Mutating a minibinder against a putative pre-16S rRNA nuclease

A methionine on a strand of the target lay in the middle of the binding site, offering a flexible, nonpolar side chain with a leucine and a valine nearby. The target was a putative pre-16S rRNA nuclease from Phycisphaerae, and the binder was a 64-residue design that met it with two helices. All structures and binding effects here were computed rather than measured, and they may be mistaken.

Target sequence: MSPRRSTASQRTSQSPAGGRTLSERVLGIDLGGKRTGLAFAETASGLVMPVDVLHAVEGPILNTALDAAIKEHGPNRLVIGLPLNMDGTEGPAAKKSRQTGDALADRHGLPIDYQDERLTSFSAEADLADRKLNRRKKKNVADAHAAAEILRDWLAEQG

Starting binder sequence: DKEEDLEEFFEFMKEFREFLREFFKRFRENPPSPPDREAAIAFLARIMKMFLRRVAKFLKRILQ

This is the structural model for those sequences.
Amino acid sequence: MSPRRSTASQRTSQSPAGGRTLSERVLGIDLGGKRTGLAFAETASGLVMPVDVLHAVEGPILNTALDAAIKEHGPNRLVIGLPLNMDGTEGPAAKKSRQTGDALADRHGLPIDYQDERLTSFSAEADLADRKLNRRKKKNVADAHAAAEILRDWLAEQG
Amino acid sequence: DKEEDLEEFFEFMKEFREFLREFFKRFRENPPSPPDREAAIAFLARIMKMFLRRVAKFLKRILQ
């Protein structure tokens, strides 16, 4: 429940630091070496859907595929998983994620958040235990589910 | 491989079904207020459009 602000027509608490007045459509991205998982969410409902896996290594092909995904899904916010080292430091993968994410957000004029992946309690393979998939397909589906978990964690932090 | 494409499409259909199940469960158990209700319905509509686009894309791929 989000309590409605006072109707006294004053400007006291309608600042941007207040609450969200419109829903956001959020594209979640889990960057991997050869595969990138995608999920889509909406903040008012809190629902998340795993939507795709892109099969491209880092570079121009991946960037083009990400641009196409943004055009297809029409998000107004990006969330990218940040693969920190277990001690909380940024290794090469985290720095690449920031480089890719910052460039993507800048090209599309979108706000972006980075989600720490170390504290994810969800195992994509456990979520897939009941599915009749071969090992390669389990890996593909797991990548999209990992992106969905990034969005679920991000949504929980928004309140 | 058309069998592989078919299996991938059916897995996407399972994700869509799970999304629908969760959507209606939340509506039944904790109906959102009117502004949030409209946003949720619009999101469902976007997911349905994505699903239909995926169906069309799949059909084009297996028919060529």

On the binder's first helix, Phe12, Phe16, Phe19 and Phe23 together covered target Met49 and Leu47. On the second, Phe43 rested against target Phe40, Ala41, Glu42 and Leu47, while Ile47 and Met50 also reached target Met49. Each candidate was made from, and compared with, the best design so far, called the template.

The binder was first modified through Phe43→Tyr, and its predicted affinity fell sharply. The tyrosine hydrogen-bonded to the backbone of target Leu47 and reached Ser45, but gave up the packing on Ala41 and Leu47. Burying a hydroxyl means stripping water from it, a cost the new bond may not have repaid.

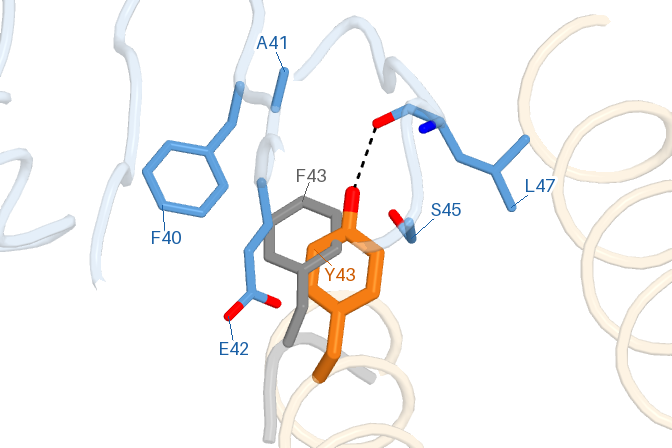
Phe43→Tyr is shown with the old side chain in gray, the new one in orange, and target Phe40, Ala41, Glu42, Ser45 and Leu47 in blue. These views use one predicted model apiece and draw its polar contacts as dashes; the discussion ignores those that don't recur across predictions.

According to the prediction, the candidate with Ala40→Lys and Arg46→Thr bound far worse than the template. Binder Ala40 had grazed target Glu42 and Ser45, while Arg46 had leaned on target Arg25 and hydrogen-bonded to the His73 backbone. The candidate could not be placed reliably on the target, so neither mutation could be singled out.

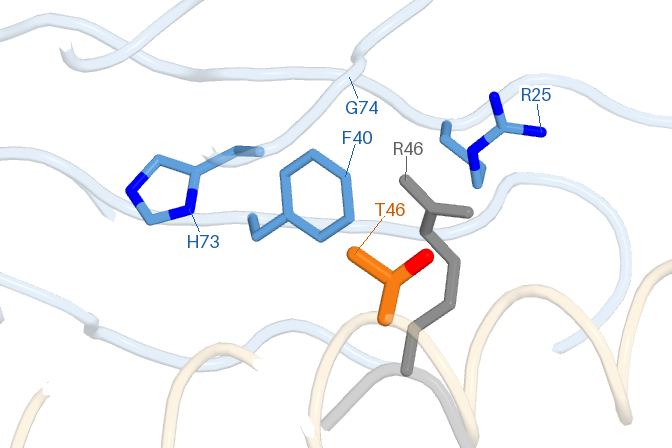
Arg46→Thr is shown beside target Arg25, Phe40 and His73.

The computed affinity conferred by Glu7→Ala, Glu11→Asn, Glu15→Phe and Phe43→Trp trailed the template's by a wide margin. Binder Glu7 and Glu11 had made little or no contact, whereas Glu15 had engaged target Pro50 and His145. No dependable binding arrangement emerged. Tryptophan may have fitted poorly in the place of Phe43, though the accompanying mutations left that uncertain.

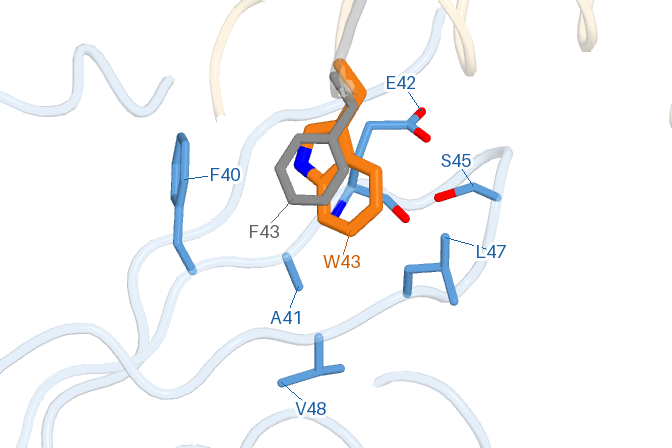
Phe43→Trp, laid onto the earlier design's pose, is shown among target Phe40, Glu42 and Leu47.

With Glu4→Phe, near the start of the first helix, predicted affinity fell. The glutamate had no lasting partner on the target, and the phenylalanine only brushed target Asn140. A large nonpolar ring thus found little to cover, though so faint a contact did not explain the loss.

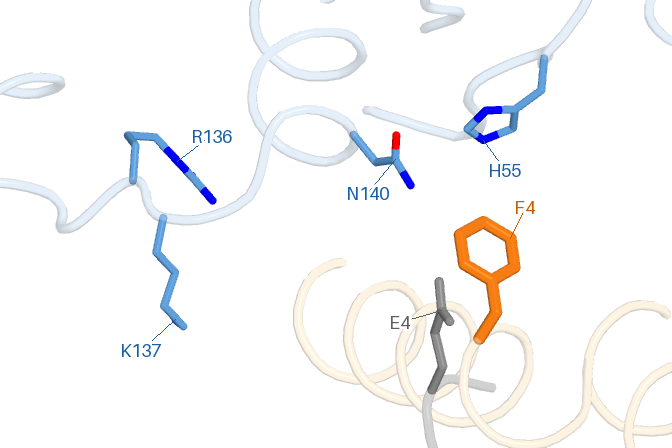
Glu4→Phe is shown near target His55, Lys137 and Asn140.

The candidate with Glu15→Ala and Arg53→Lys was predicted to bind better than the template. Binder position 15 lost its hydrogen bond and packing with target His145, but the alanine kept Pro50 and added Met49. At binder position 53, a faint contact with target Glu72 disappeared. A small, helix-favoring side chain plausibly suited the nonpolar surface beside Met49, although neither mutation was tested alone. Both were carried into the new template.

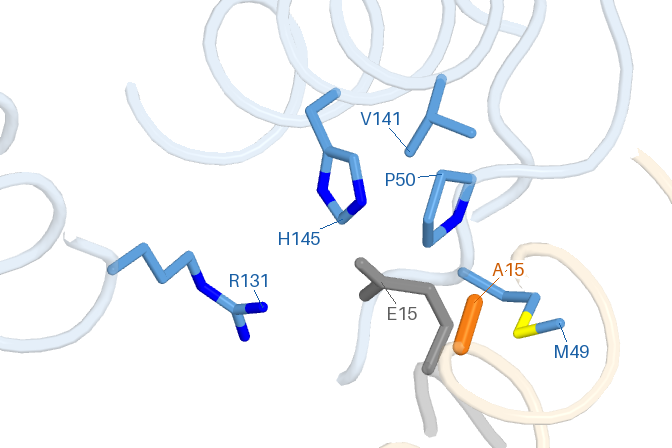
Glu15→Ala is shown with target Met49, Pro50 and His145.

The affinity expected from Arg37→Lys was below the template's. Neither side chain on the second helix held a contact with the target, and the positive charge was preserved. Elsewhere, binder Glu8 lost a hydrogen bond to target His55, but the contacts offered no direct link to the mutation.

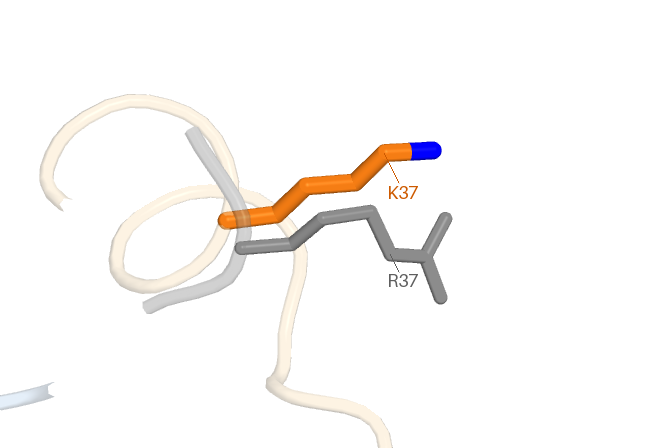
Arg37→Lys is shown with no target residue close enough to be drawn.

The binder was next altered through Glu8→Asp, Glu11→Asp, Arg26→Gln and Phe43→Tyr, and its modelled affinity dropped. Asp8 kept target Asn140 but lost His55, and Asp11 stayed on target Val141. Gln26 retained the backbone bond to target Ser45 while releasing Gly46 and Leu47. Tyr43 this time preserved the phenylalanine's packing and bonded to the backbones of target Phe40 and Leu47, a reminder that new hydrogen bonds need not mean a better design.

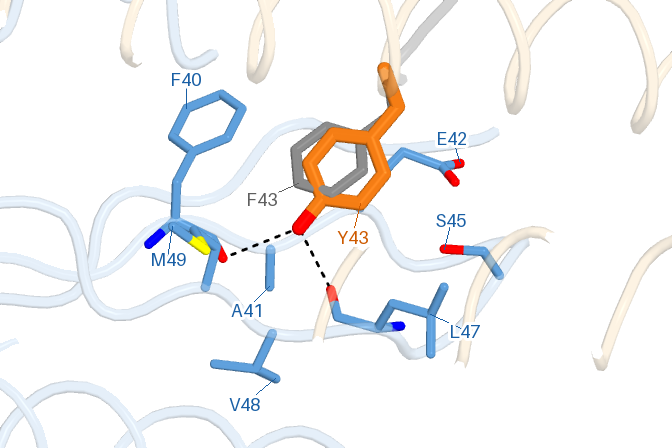
Phe43→Tyr is shown against target Phe40, Ala41, Glu42 and Leu47.

According to the prediction, the candidate carrying Glu8→Asp, Arg26→Val, Arg46→Ile and Met50→Ile bound better than the template. Binder Arg46 had sat close to target Arg25, positive charge against positive charge, and isoleucine removed that pairing while still packing on target Phe40. Other contacts thinned: the backbone bond to target His73 went, binder Asp8 and Val26 lacked their predecessors' hydrogen bonds, and Ile50 kept target His73 but not Met49 or Val51. Relief of repulsion may have outweighed these losses, though no mutation was isolated. All four entered the template.

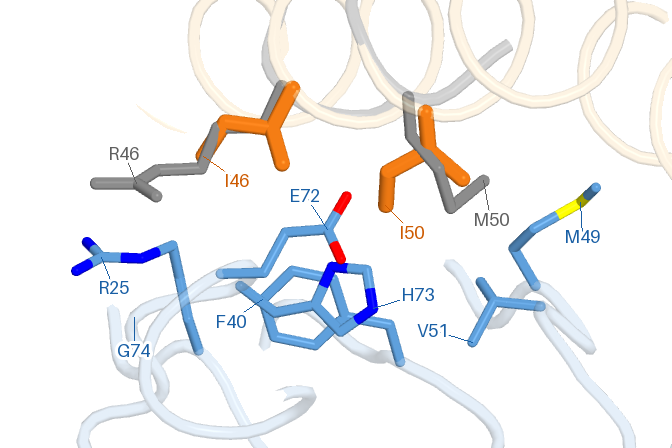
Met50→Ile and Arg46→Ile are shown with target Arg25, Phe40, Val51 and His73.

The predicted affinity conferred by Glu4→Met, Phe12→Leu, Glu22→Arg and Phe43→Leu lagged far behind the template's. The two glutamates had been marginal at the interface, but binder Phe12 had covered target Met49 and Val51, and Phe43 had spanned target Phe40 and Leu47. Losing both broad rings was a plausible cause, though there was no trustworthy complex in which to check it.

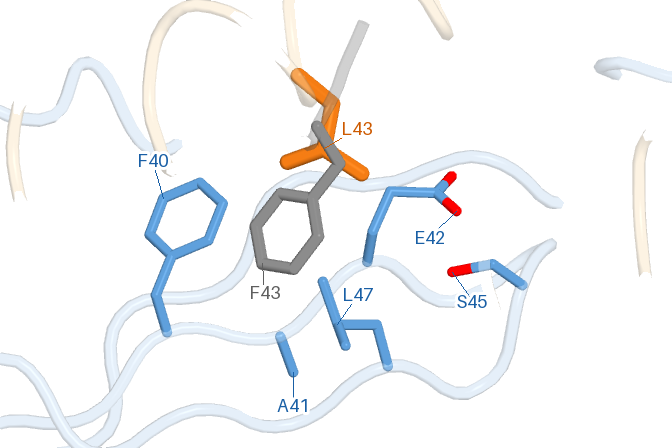
Phe43→Leu is shown beside target Phe40, Glu42 and Leu47.

When Lys14→Trp and Phe19→Lys were introduced, computed affinity fell steeply. Binder Lys14 had made no regular contact, whereas Phe19 had lain across target Leu47 and Met49. The candidate's position on the target was uncertain, but putting a charge against those nonpolar side chains seemed the likelier problem.

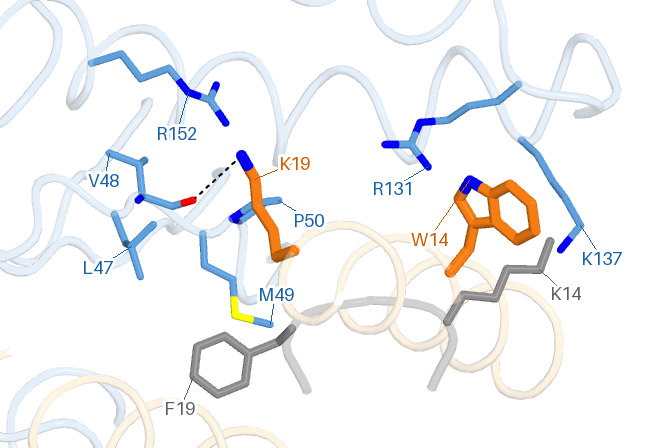
Phe19→Lys and Lys14→Trp are shown with target Leu47, Met49, Arg131 and Lys137.

The candidate with Glu11→Leu, Lys14→Arg, Ala39→Ser and Ile46→Leu was predicted to bind much like the template. Leu11 rested on target Val141 as the glutamate had, and Arg14 stayed unengaged. Ser39 gained hydrogen bonds to target Ser23 and Glu42, and Leu46 reached beyond target Phe40 to Arg25 and His73. The added contacts brought no evident net benefit, and the template was kept.

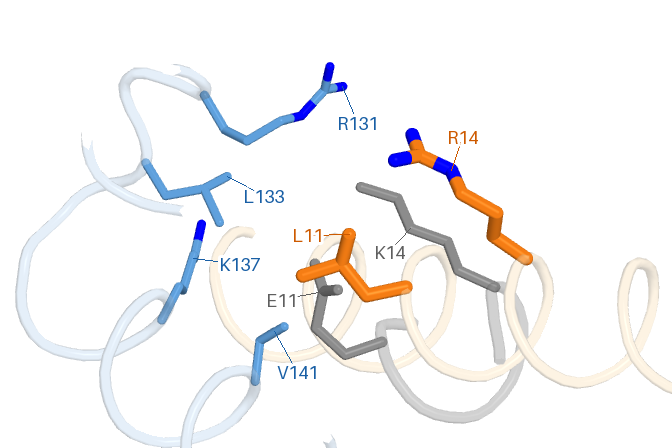
Glu11→Leu and Lys14→Arg are shown near target Arg131, Lys137 and Val141.

The modelled affinity given by Glu11→Ser and Glu22→Leu roughly equalled the template's. The short serine loosened the contact with target Val141, and Leu22 skimmed target Leu47 just as the glutamate had. Both binder positions appeared peripheral, and neither mutation was retained.

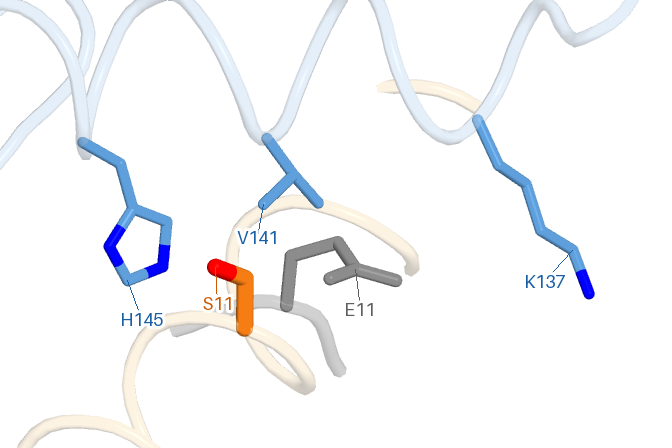
Glu11→Ser is shown near target Lys137, Val141 and His145.

The binder was then modified through Asp36→Thr, and its predicted affinity rose. This residue, at the start of the second helix, shifted its packing from target Ala44 to Ser45, and binder Ala39 settled against target Glu42. An uncharged side chain may have sat more comfortably on this loop, with the acidic Glu42 nearby. The mutation stood alone, so the gain was its own, and it joined the template.

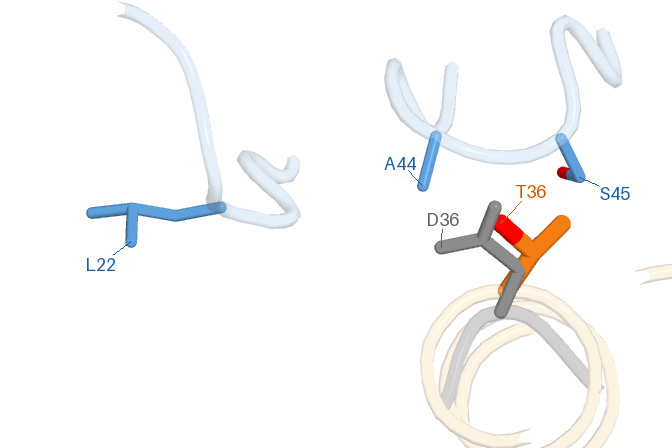
Asp36→Thr is shown with target Leu22, Ala44 and Ser45.

According to the prediction, the Phe19→Tyr candidate bound worse than the template. The ring still covered target Leu47 and Met49 but no longer met Val48, and binder Ala39 came away from target Glu42. As with the earlier lysine, polarity seemed unwelcome at this position.

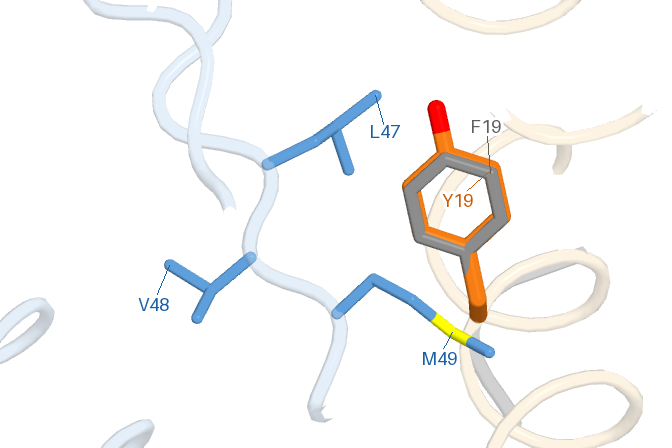
Phe19→Tyr is shown against target Leu47, Val48 and Met49.

The affinity computed for Glu22→Asp with Phe51→Val was about level with the template's. Binder position 22 remained acidic and in only glancing contact with target Leu47, while binder position 51 had no stable target contact before or after. The template stayed unchanged.

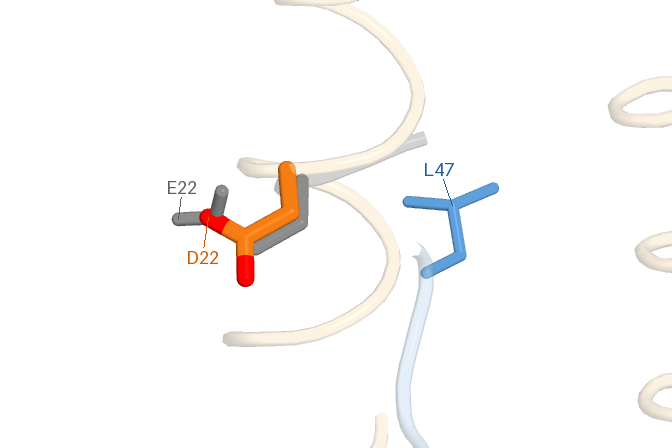
Glu22→Asp is shown beside target Leu47.

With Glu11→Ser alone, predicted affinity held steady. Both glutamate and serine merely brushed target His145, supporting the view that little depended on this binder position. The mutation was not carried forward.

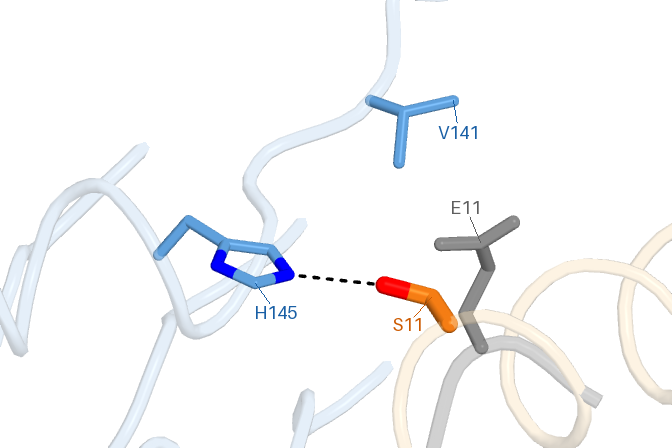
Glu11→Ser is shown with target Val141 and His145.

The candidate with Phe16→Arg and Thr36→Val was expected to bind worse than the template. Val36 touched both target Ala44 and Ser45, but Arg16 scarcely reached target Met49, which the phenylalanine had covered. Binder Ala15 and Ile50 also lost packing on target Met49 and Val51, respectively, and binder Lys53 lost the salt bridge it had by then formed with target Glu72. A charge within the nonpolar cluster was the more likely cause, though it was not tested separately.

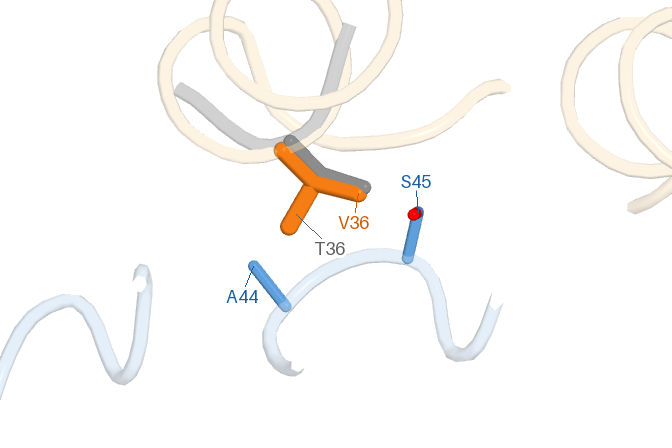
Thr36→Val is shown beside target Ala44 and Ser45.

The predicted affinity conferred by Phe43→Tyr and Ile47→Ala fell far short of the template's. Tyr43 kept its packing and bonded to the backbones of target Phe40 and Ala41, and Ala47 still touched target Met49. Elsewhere some contacts formed, but binder Ala15 left target Met49, and binder Thr36 and Ala39 left target Ser45 and Glu42. The cost of burying the hydroxyl and the smaller surface of alanine could both have contributed.

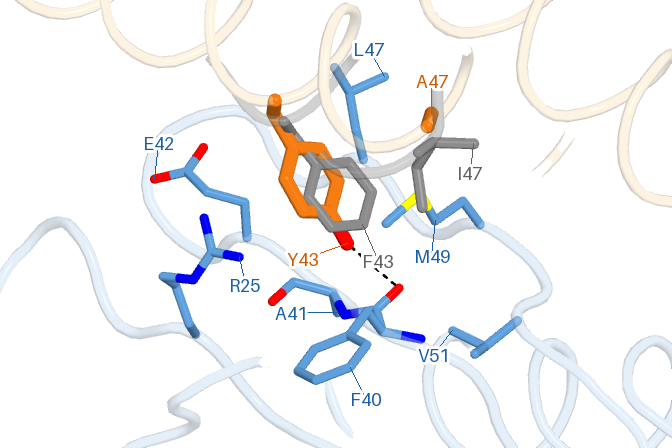
Phe43→Tyr and Ile47→Ala are shown with target Phe40, Ala41, Leu47 and Met49.

The binder was modified through Ala40→Ser, Ile47→Phe, Ile50→Asn and Lys53→Asn, and its computed affinity dropped sharply. In the template, Ala40 had made only light contacts, Ile47 had met target Met49, Ile50 had rested on target Val51 and His73, and Lys53 had paired with target Glu72. No reliable complex was obtained, so crowding, added polarity and the lost charge all remained possible explanations.

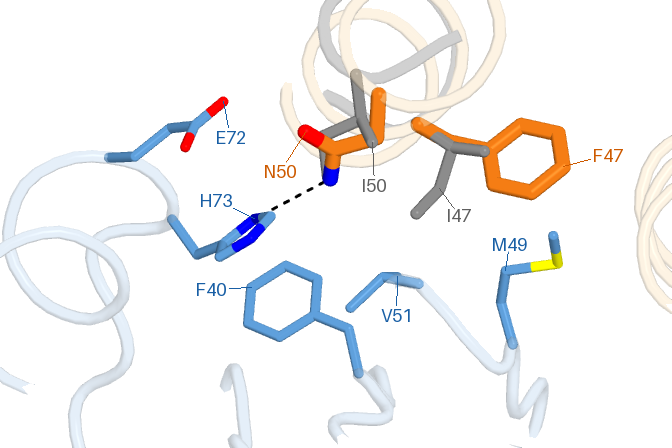
Ile50→Asn and Ile47→Phe are shown near target Met49, Val51, Glu72 and His73.

The best design overall was the template established by Asp36→Thr, which also carried Glu8→Asp, Glu15→Ala, Arg26→Val, Arg46→Ile, Met50→Ile and Arg53→Lys. It was predicted to bind far better than the starting design, and its interface was modelled with confidence.

Final binder sequence: DKEEDLEDFFEFMKAFREFLREFFKVFRENPPSPPTREAAIAFLAIIMKIFLKRVAKFLKRILQ

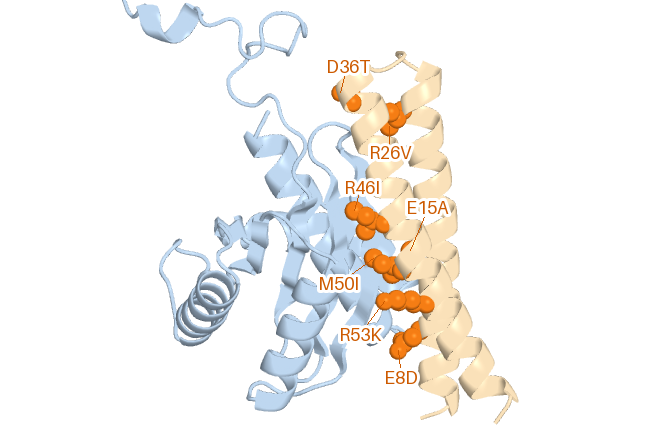
The final complex is shown with the target in pale blue, the binder in pale orange, and the side chains that differ from the start as orange spheres.

The predictions favored a nonpolar binder face over target Leu47, Met49 and Val51, built from phenylalanines at positions 12, 16, 19 and 23, a small Ala15, and branched Val26, Ile47 and Ile50. They also favored phenylalanine at binder position 43, between target Phe40 and Leu47, since every candidate with tyrosine, tryptophan or leucine there fared worse. Binder position 46 appeared to suit an uncharged isoleucine or leucine near target Arg25, and position 36 did better with threonine than aspartate against the target's Ser45 loop. The evidence was most direct at positions 19, 36 and 43, where single mutations were tested.

Around this core, the favored design paired binder Glu4, Asp8, Lys53 and Arg54 with target Arg35, His55, Glu72 and Asp52, respectively, while binder positions 11, 14 and 22 tolerated some variation. The predictions argued against adding hydroxyls or charges to the central rings' positions, and, less certainly, against shrinking those rings or placing a positive charge beside target Arg25. Extra hydrogen bonds were not in themselves a sign of stronger predicted binding.